# Designing a nanobody against an XRE family regulator

The target is an XRE family transcriptional regulator from Pseudomonadota.

Target sequence: MKNKRRSFGKILRQIRVQSGFTQEALGLESGIDRSYISLIERGESSPTLDTILQLCTALDISLSYLAAKYESEMQQE

Starting nanobody (numbered sequentially, like the target): QVQLVESGGGLVRTGGSLRLSCAASGSEARNLNMKWYRQAPGLQREWIATIYRKGVVDYASSVEGRFTGSRENEETVYLYLNNLEPEDTAVYYCEVYRVQSGVSYWGQGTQVTVSS

Predicted complex (target, then binder):
Amino acid sequence: MKNKRRSFGKILRQIRVQSGFTQEALGLESGIDRSYISLIERGESSPTLDTILQLCTALDISLSYLAAKYESEMQQE
Amino acid sequence: QVQLVESGGGLVRTGGSLRLSCAASGSEARNLNMKWYRQAPGLQREWIATIYRKGVVDYASSVEGRFTGSRENEETVYLYLNNLEPEDTAVYYCEVYRVQSGVSYWGQGTQVTVSS
């Protein structure tokens, strides 16, 4: 549970930074509250599927890309 | 594929203004976060602004308040350069980074020269 959230939060932060987004800008672009993005990235909240899809759209990535990054991160644990 | 073309550079006096544009074309040239950089002679390339897909703009502190970014449409953004100083002399580039492919696309650049 905690390890899974931590791993997801890590890859989300990595992709966000690589995309050139601040948490604030990603929040505005995705429609997701900036503080909720922060909680997700720190592993303190588990996003809904709807939230994940909104984030993928804003980041211009596919869900499969995100899933592959997550699965790769989980294998290191 | 994405191709980027900057335009609108030129020679202006100190205190002058210019409008730069960046036009994206190609099969994947829609709904892109588009970044502006500049490179003065002998210096490293400097990020100056990001214009996000929905039109939000982030600025480097060095240009905030003087430069204004805007999105014209899915393929074209502008950078308005106001109150130009000689230190703003540089080649201005736009860039798109596609996270999923790991590829950066750059334009050829447009020269801005600010004379005293």
């Amino acid at each position: 549970m905690k390890n899974k959230r931590r791993s997801f939060g890590k890859i989300l932060r990595q992709i966000r930074v690589q995309s050139g987004f601040t948490q604030e800008a990603l929040g505005l672009e995705s429609g997701i509250d900036r503080s909720y993005i922060s909680l997700i990235e720190r592993g303190e909240s588990s996003p809904t599927l709807d939230t994940i899809l909104q984030l993928c759209t804003a980041l211009d990535i596919s869900l499969s890309y995100l899933a592959a990054k997550y699965e790769s991160e989980m294998q290191q644990e | 594929q994405v191709q980027l073309v900057e335009s609108g550079g030129g020679l202006v006096r100190t205190g002058g203004s210019l409008r730069l544009s960046c036009a994206a074309s190609g099969s994947e040239a829609r709904n892109l976060n588009m970044k502006w950089y500049r490179q003065a002679p002998g210096l490293q390339r400097e990020w100056i602004a990001t214009i996000y897909r929905k039109g939000v703009v982030d600025y480097a502190s060095s240009v905030e308040g003087r430069f204004t970014g805007s999105r014209e449409n899915e393929e074209t953004v502008y950078l308005y350069l106001n109150n130009l100083e000689p230190e703003d002399t540089a080649v201005y580039y736009c860039e798109v980074y596609r996270v999923q492919s790991g590829v950066s696309y750059w334009g050829q650049g447009t020269q801005v020269t600010v004379s005293s």

All structures here are computer models, and their effects on binding are predicted rather than measured.

## CDR2 and the target helix around E29

Is binding impaired by V56T in the nanobody's CDR2?

Prediction: Not at all; it is enhanced. Valine packs only against target L28, whereas threonine also touches A25 and E29 and hydrogen-bonds to E29 through both backbone and side chain. Its hydroxyl probably suits the glutamate while its methyl group preserves the packing. Elsewhere, binder D58 gains a hydrogen bond to target T22, and binder V99 loses its packing on S19 and Y65. This variant becomes the parent sequence.

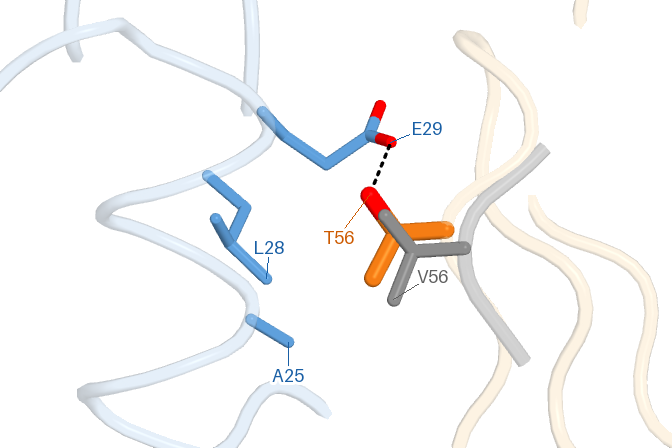
V56T beside target A25, L28 and E29, with the old side chain gray, the new one orange and target residues blue. Throughout, dashed lines are the polar contacts of just the one model drawn; the text follows the consensus of the predictions, so the two can differ.

How does predicted affinity change with T56P?

Prediction: It falls. Proline makes no lasting target contact, and it has neither a hydroxyl nor a backbone NH to offer E29. Binder R53 gains a salt bridge to that glutamate but loses its backbone hydrogen bond there, which suggests the loop sits differently. T56 stays.

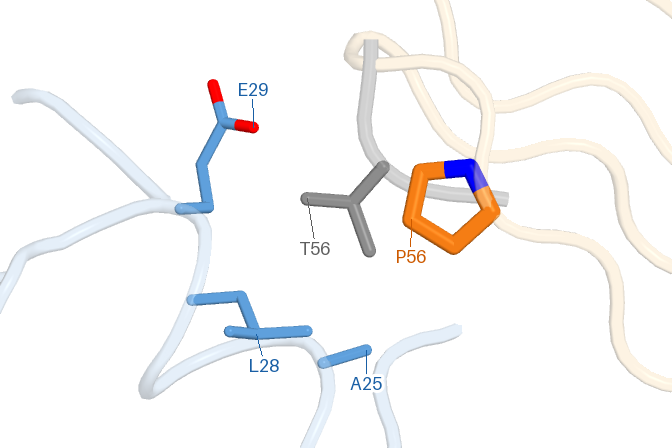
T56P with target A25, L28 and E29.

## CDR1 and the contacts near target D60

True or false: would the CDR1 variant N33S outperform the parent sequence?

Prediction: True, it would. Asparagine packs against target F21, while serine has no persistent contact, and binder R53 now packs against target D60. A smaller residue may let the neighboring loops settle, though the contacts do not establish this. S33 joins the parent sequence.

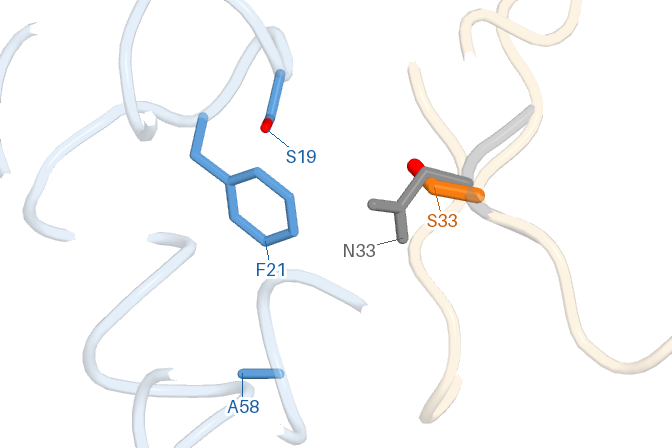
N33S with target S19, F21 and A58.

Does L32T, also in CDR1, undermine what the parent sequence does well?

Prediction: Yes, it weakens binding. Leucine and threonine both merely graze target D60, so the contacts do not explain the loss. L32 is kept.

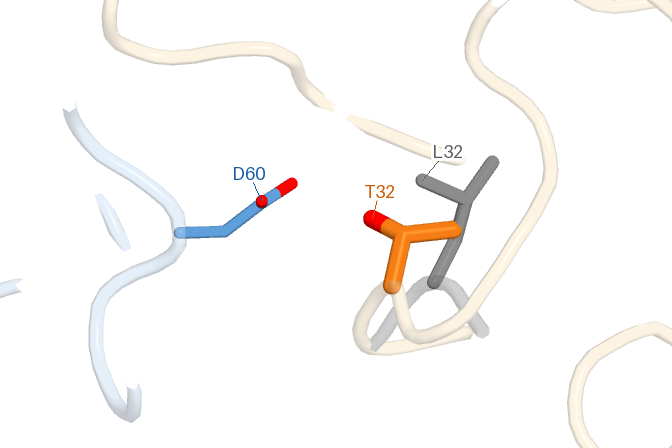
L32T near target D60.

Is binding impaired by R53Y in CDR2 together with R98H in CDR3?

Prediction: Yes, severely. Both arginines form salt bridges with target D60, and neither replacement does. Y53 keeps the backbone hydrogen bond to target E29 but loses the bond to T57's backbone, while H98 makes no stable contact. Leaving the aspartate without a positive partner is a plausible cause, but the mutations' separate effects are unknown. Both arginines stay.

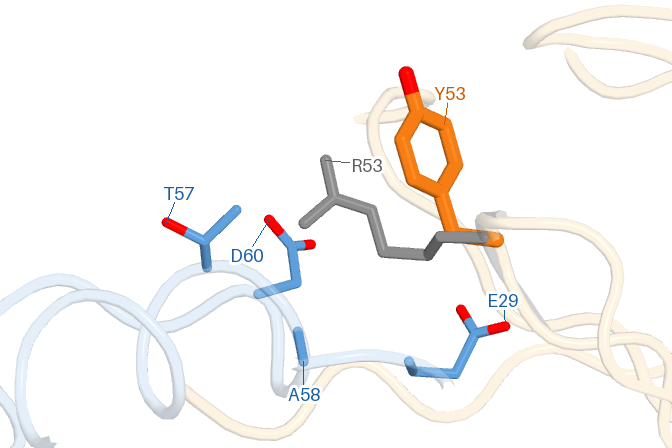
R53Y with target E29, T57, A58 and D60.

## The CDR2 and CDR3 surfaces

What happens to predicted affinity with K54N in CDR2 and Q100M in CDR3?

Prediction: It falls sharply, and the complex cannot be modelled reliably. In the parent sequence, K54 packs against and hydrogen-bonds to target E29, while Q100 hydrogen-bonds to target S62 and rests on Y65. Asparagine is shorter than lysine, and methionine lacks glutamine's polar amide, so either could be responsible. Neither is kept.

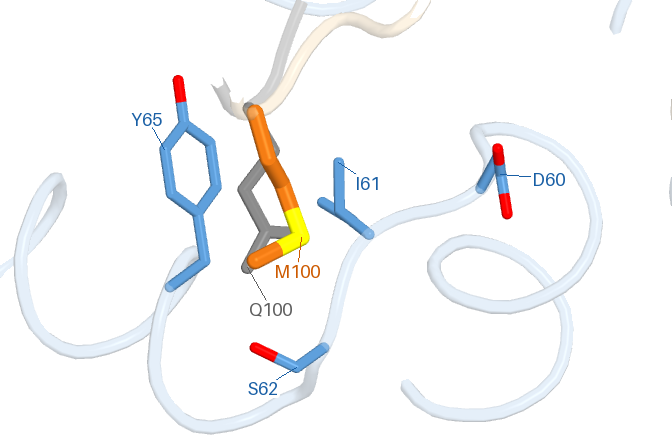
Q100M with target D60, I61, S62 and Y65.

True or false: would the CDR2 variant Y52V bind better than the parent sequence?

Prediction: False, it would bind far worse. Tyrosine lies against target F21, A25 and E29 and hydrogen-bonds to the backbone of G20. Valine still touches F21 and E29 but loses the rest, probably because it is short and has no hydroxyl. Binder R53 also shifts its salt bridge from D60 to E29. Y52 remains.

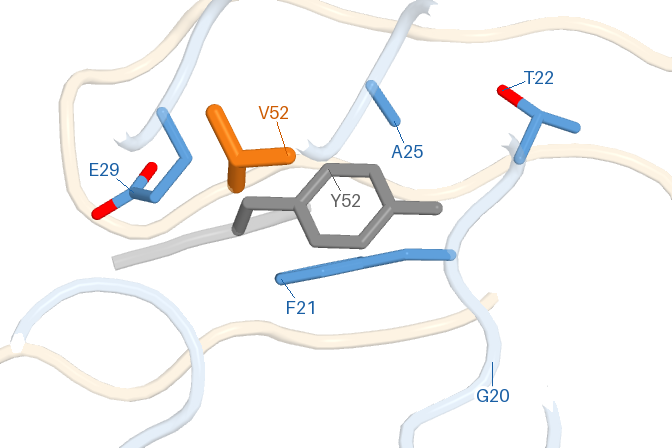
Y52V with target G20, F21, T22, A25 and E29.

Do R53L and D58S, both in CDR2, undermine the parent sequence?

Prediction: No, the variant keeps pace. Leucine gives up the salt bridge to target D60 and the hydrogen bond to T57, but retains the backbone bond to E29. Binder position 58 stays peripheral, brushing T22 and now A25. Unless serine compensates, R53's side chain appears dispensable while R98 is present. The parent sequence is unchanged.

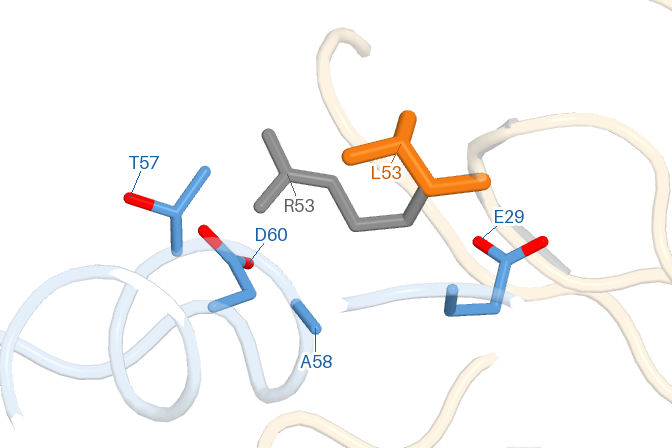
R53L with target E29, T57, A58 and D60.

Is binding impaired by K54S?

Prediction: Yes, greatly. Serine hydrogen-bonds to target E29 but no longer packs against it as lysine does. Binder T56 also loses its contact with L28 and its backbone bond to E29. The lysine's hydrocarbon stretch may help seat the loop in a way that a small polar group cannot. K54 stays.

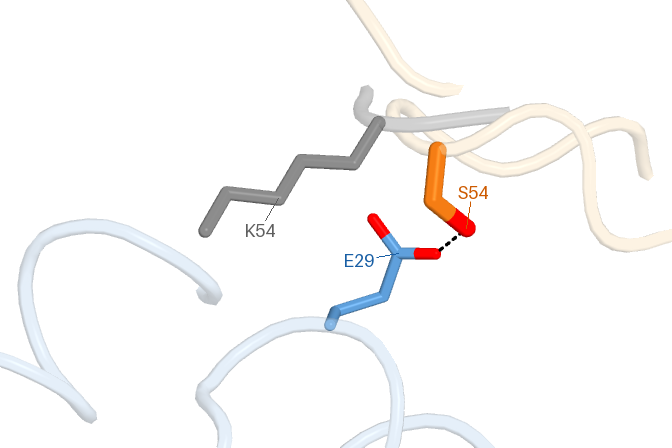
K54S beside target E29.

How does Y52L change predicted affinity?

Prediction: It drops steeply. Leucine preserves the packing against target F21, A25 and E29, but the hydrogen bond to G20's backbone is gone. Taken with the valine result, this suggests that hydrophobic contact is not enough, and that tyrosine's hydroxyl, its flat ring or both are needed. Y52 is retained.

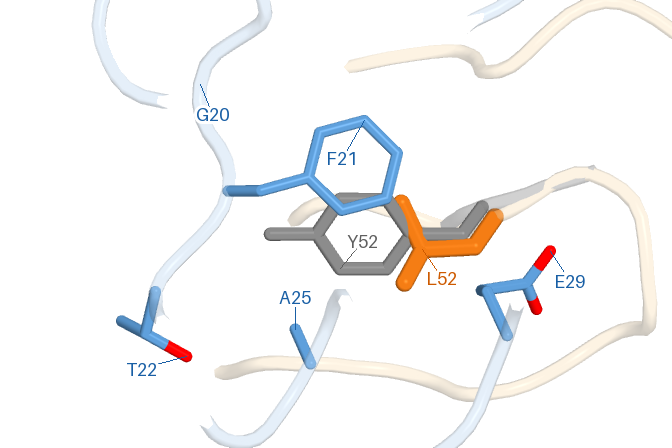
Y52L with target G20, F21, T22, A25 and E29.

True or false: would a variant with K54L and D58T outperform the parent sequence?

Prediction: True, it would. Leucine keeps the packing and its own backbone hydrogen bond to target E29, though lysine's bond to the target backbone is lost. T58 only skims target T22 and A25. Position 54 evidently can do without a positive charge and may benefit from nonpolar bulk, but the gain cannot be assigned to either mutation alone. Both enter the parent sequence.

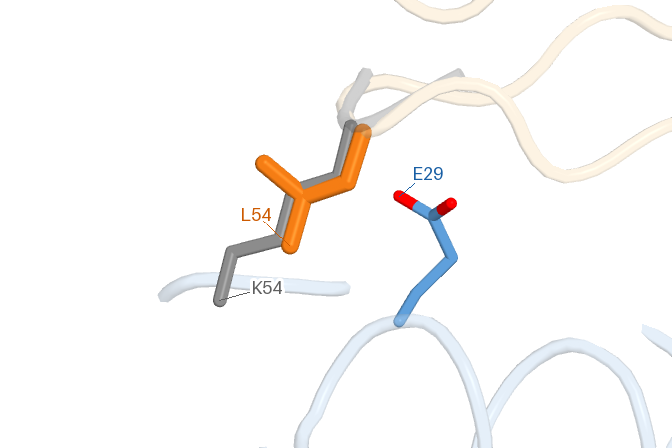
K54L beside target E29.

## Where CDR1 and CDR2 face the target

Does combining L32V with Y52K undermine the parent sequence?

Prediction: Yes, badly, and no dependable binding arrangement emerges. L32 has only a glancing contact with target D60, whereas Y52 spans G20, F21, A25 and E29. Swapping that ring for a flexible, charged chain is the likelier cause given the other substitutions at 52, although L32V may contribute. Both are dropped.

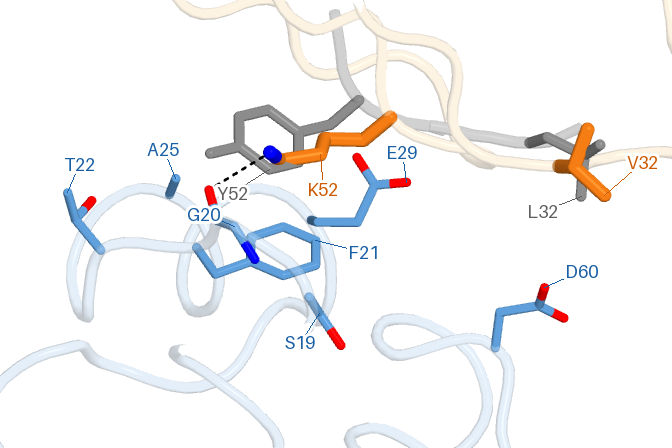
Y52K and L32V with target S19, G20, F21, T22, A25, E29 and D60.

Is binding impaired by L54H?

Prediction: Yes, it is impaired. Histidine keeps leucine's contacts with target E29 and adds a hydrogen bond to its backbone, so the contacts alone do not account for the decline. A rigid, polar ring may simply fit less well than leucine. L54 stays.

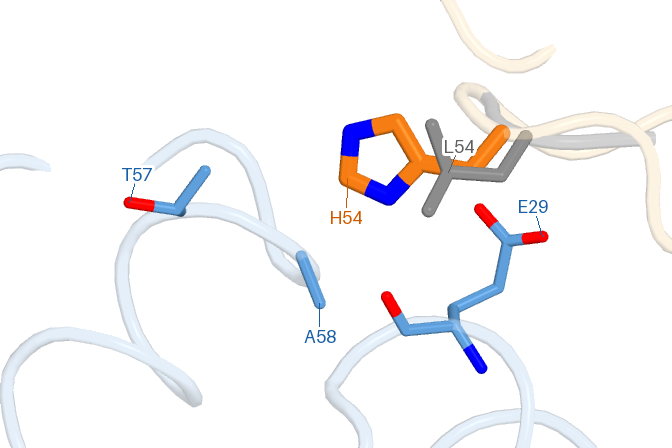
L54H with target E29, T57 and A58.

What change in predicted affinity follows from S33D with R53D?

Prediction: It falls a long way, with no trustworthy model of the complex. In the parent sequence, S33 has no regular target contact, and R53 holds E29 through its backbone. The mutations bring negative charge to a surface already bearing target E29 and D60, so repulsion is a reasonable guess. Neither is carried forward.

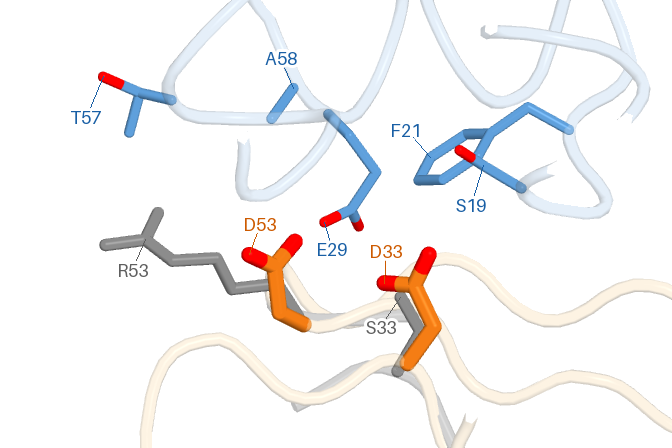
R53D and S33D laid onto the parent sequence's pose, with target S19, F21, E29, T57 and A58.

## The target helices at Q18 and E29

True or false: would T56R with the CDR3 mutation Y97F improve on the parent sequence?

Prediction: False, it would bind much more weakly. Arginine forms a salt bridge with target E24 and still touches L28, but gives up threonine's packing on A25 and E29 and its hydrogen bonds to E29. Phenylalanine packs against target Q18 as tyrosine does. That points toward position 56, without clearing Y97F. Neither is adopted.

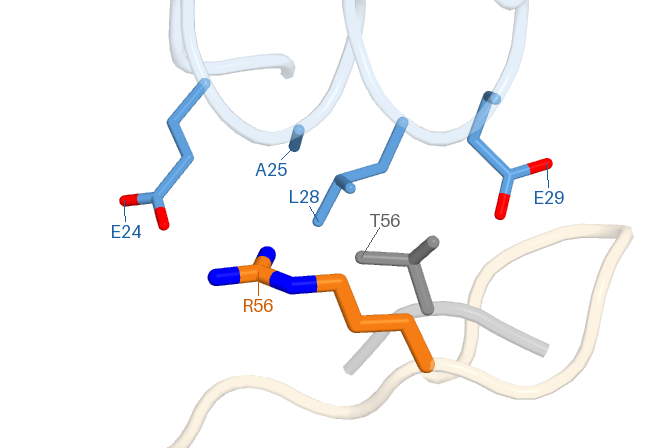
T56R with target E24, A25, L28 and E29.

Does T56R paired with R98L undermine the parent sequence?

Prediction: Yes, severely, and the binder's placement becomes uncertain. The pair removes both the threonine that bonds to target E29 and the arginine that pairs with D60. Leucine cannot form a salt bridge, so two separate anchors are probably weakened at once. T56 and R98 remain.

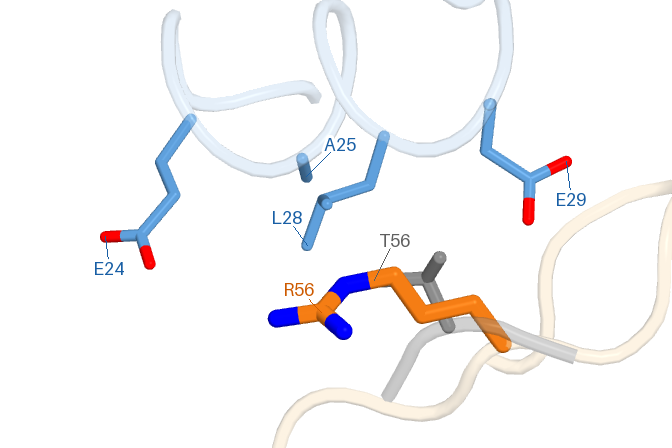
The T56R mutation of this pair, with target E24, A25, L28 and E29.

Is binding impaired by Y97I?

Prediction: Yes, it is weakened. Tyrosine packs against target Q18, which isoleucine hardly reaches. A broad ring probably covers the glutamine better than a short, branched chain does. Y97 is kept.

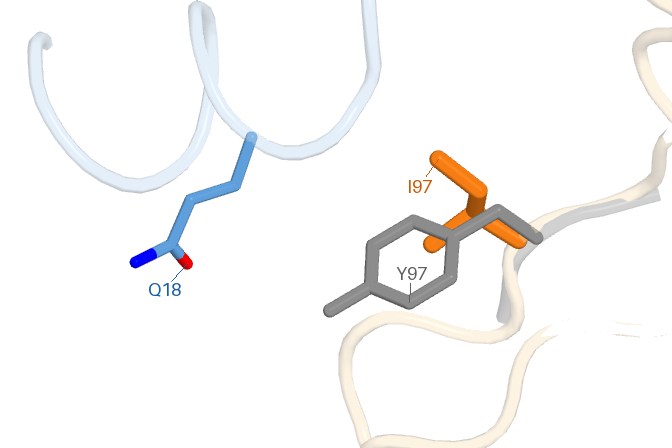
Y97I beside target Q18.

How does predicted affinity respond to T56W?

Prediction: It declines sharply. Tryptophan packs against target L28 and E29 but loses A25 and the hydrogen bonds to E29. As with valine, proline and arginine, the missing piece seems to be a compact side chain with a hydroxyl. T56 stays.

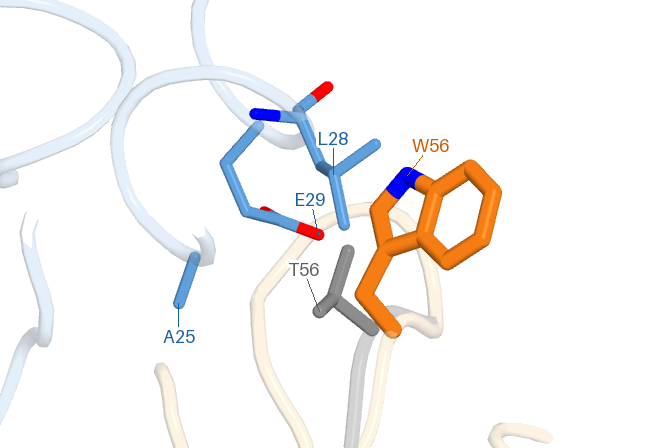
T56W with target A25, L28 and E29.

## The whole interface

The best design carries N33S, K54L, V56T and D58T. It is predicted to bind far better than the starting nanobody, and its interface is modelled with confidence.

Final sequence: QVQLVESGGGLVRTGGSLRLSCAASGSEARNLSMKWYRQAPGLQREWIATIYRLGTVTYASSVEGRFTGSRENEETVYLYLNNLEPEDTAVYYCEVYRVQSGVSYWGQGTQVTVSS

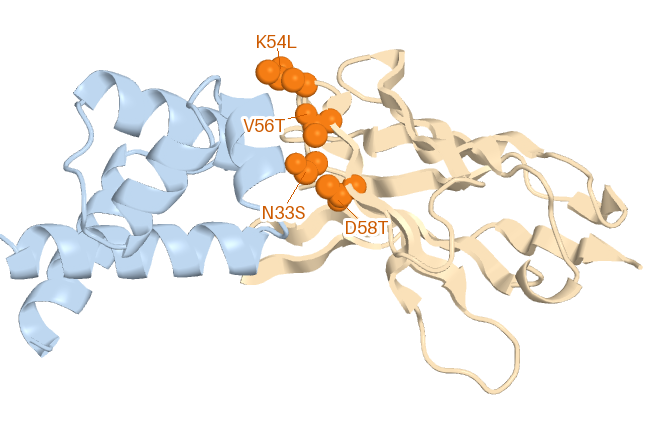
The final complex, with the target pale blue, the binder pale orange and side chains that differ from the start shown as orange spheres.

The predictions favor a CDR2 loop that closes around target E29, with backbone hydrogen bonds from binder R53, L54, G55 and T56. Position 56 does best as threonine, which adds a side-chain bond and packs against A25 and L28. Position 52 favors tyrosine, covering the F21 patch and bonding to G20's backbone. Position 54 appears to want a sizeable aliphatic portion, as in leucine or lysine, while R53's side chain looks more replaceable.

In CDR3, the models favor an aromatic residue at 97 against target Q18. They also support keeping R98 opposite D60 and Q100 against I61, S62 and Y65, although those two were only changed alongside other mutations. In CDR1, leucine is preferred to threonine at 32, and serine to asparagine at 33.

The predictions argue against replacing Y52 with an aliphatic residue, shrinking 54 to serine, putting proline or a bulky side chain at 56, and adding acidic residues at 33 and 53 together, near the target's E29 and D60.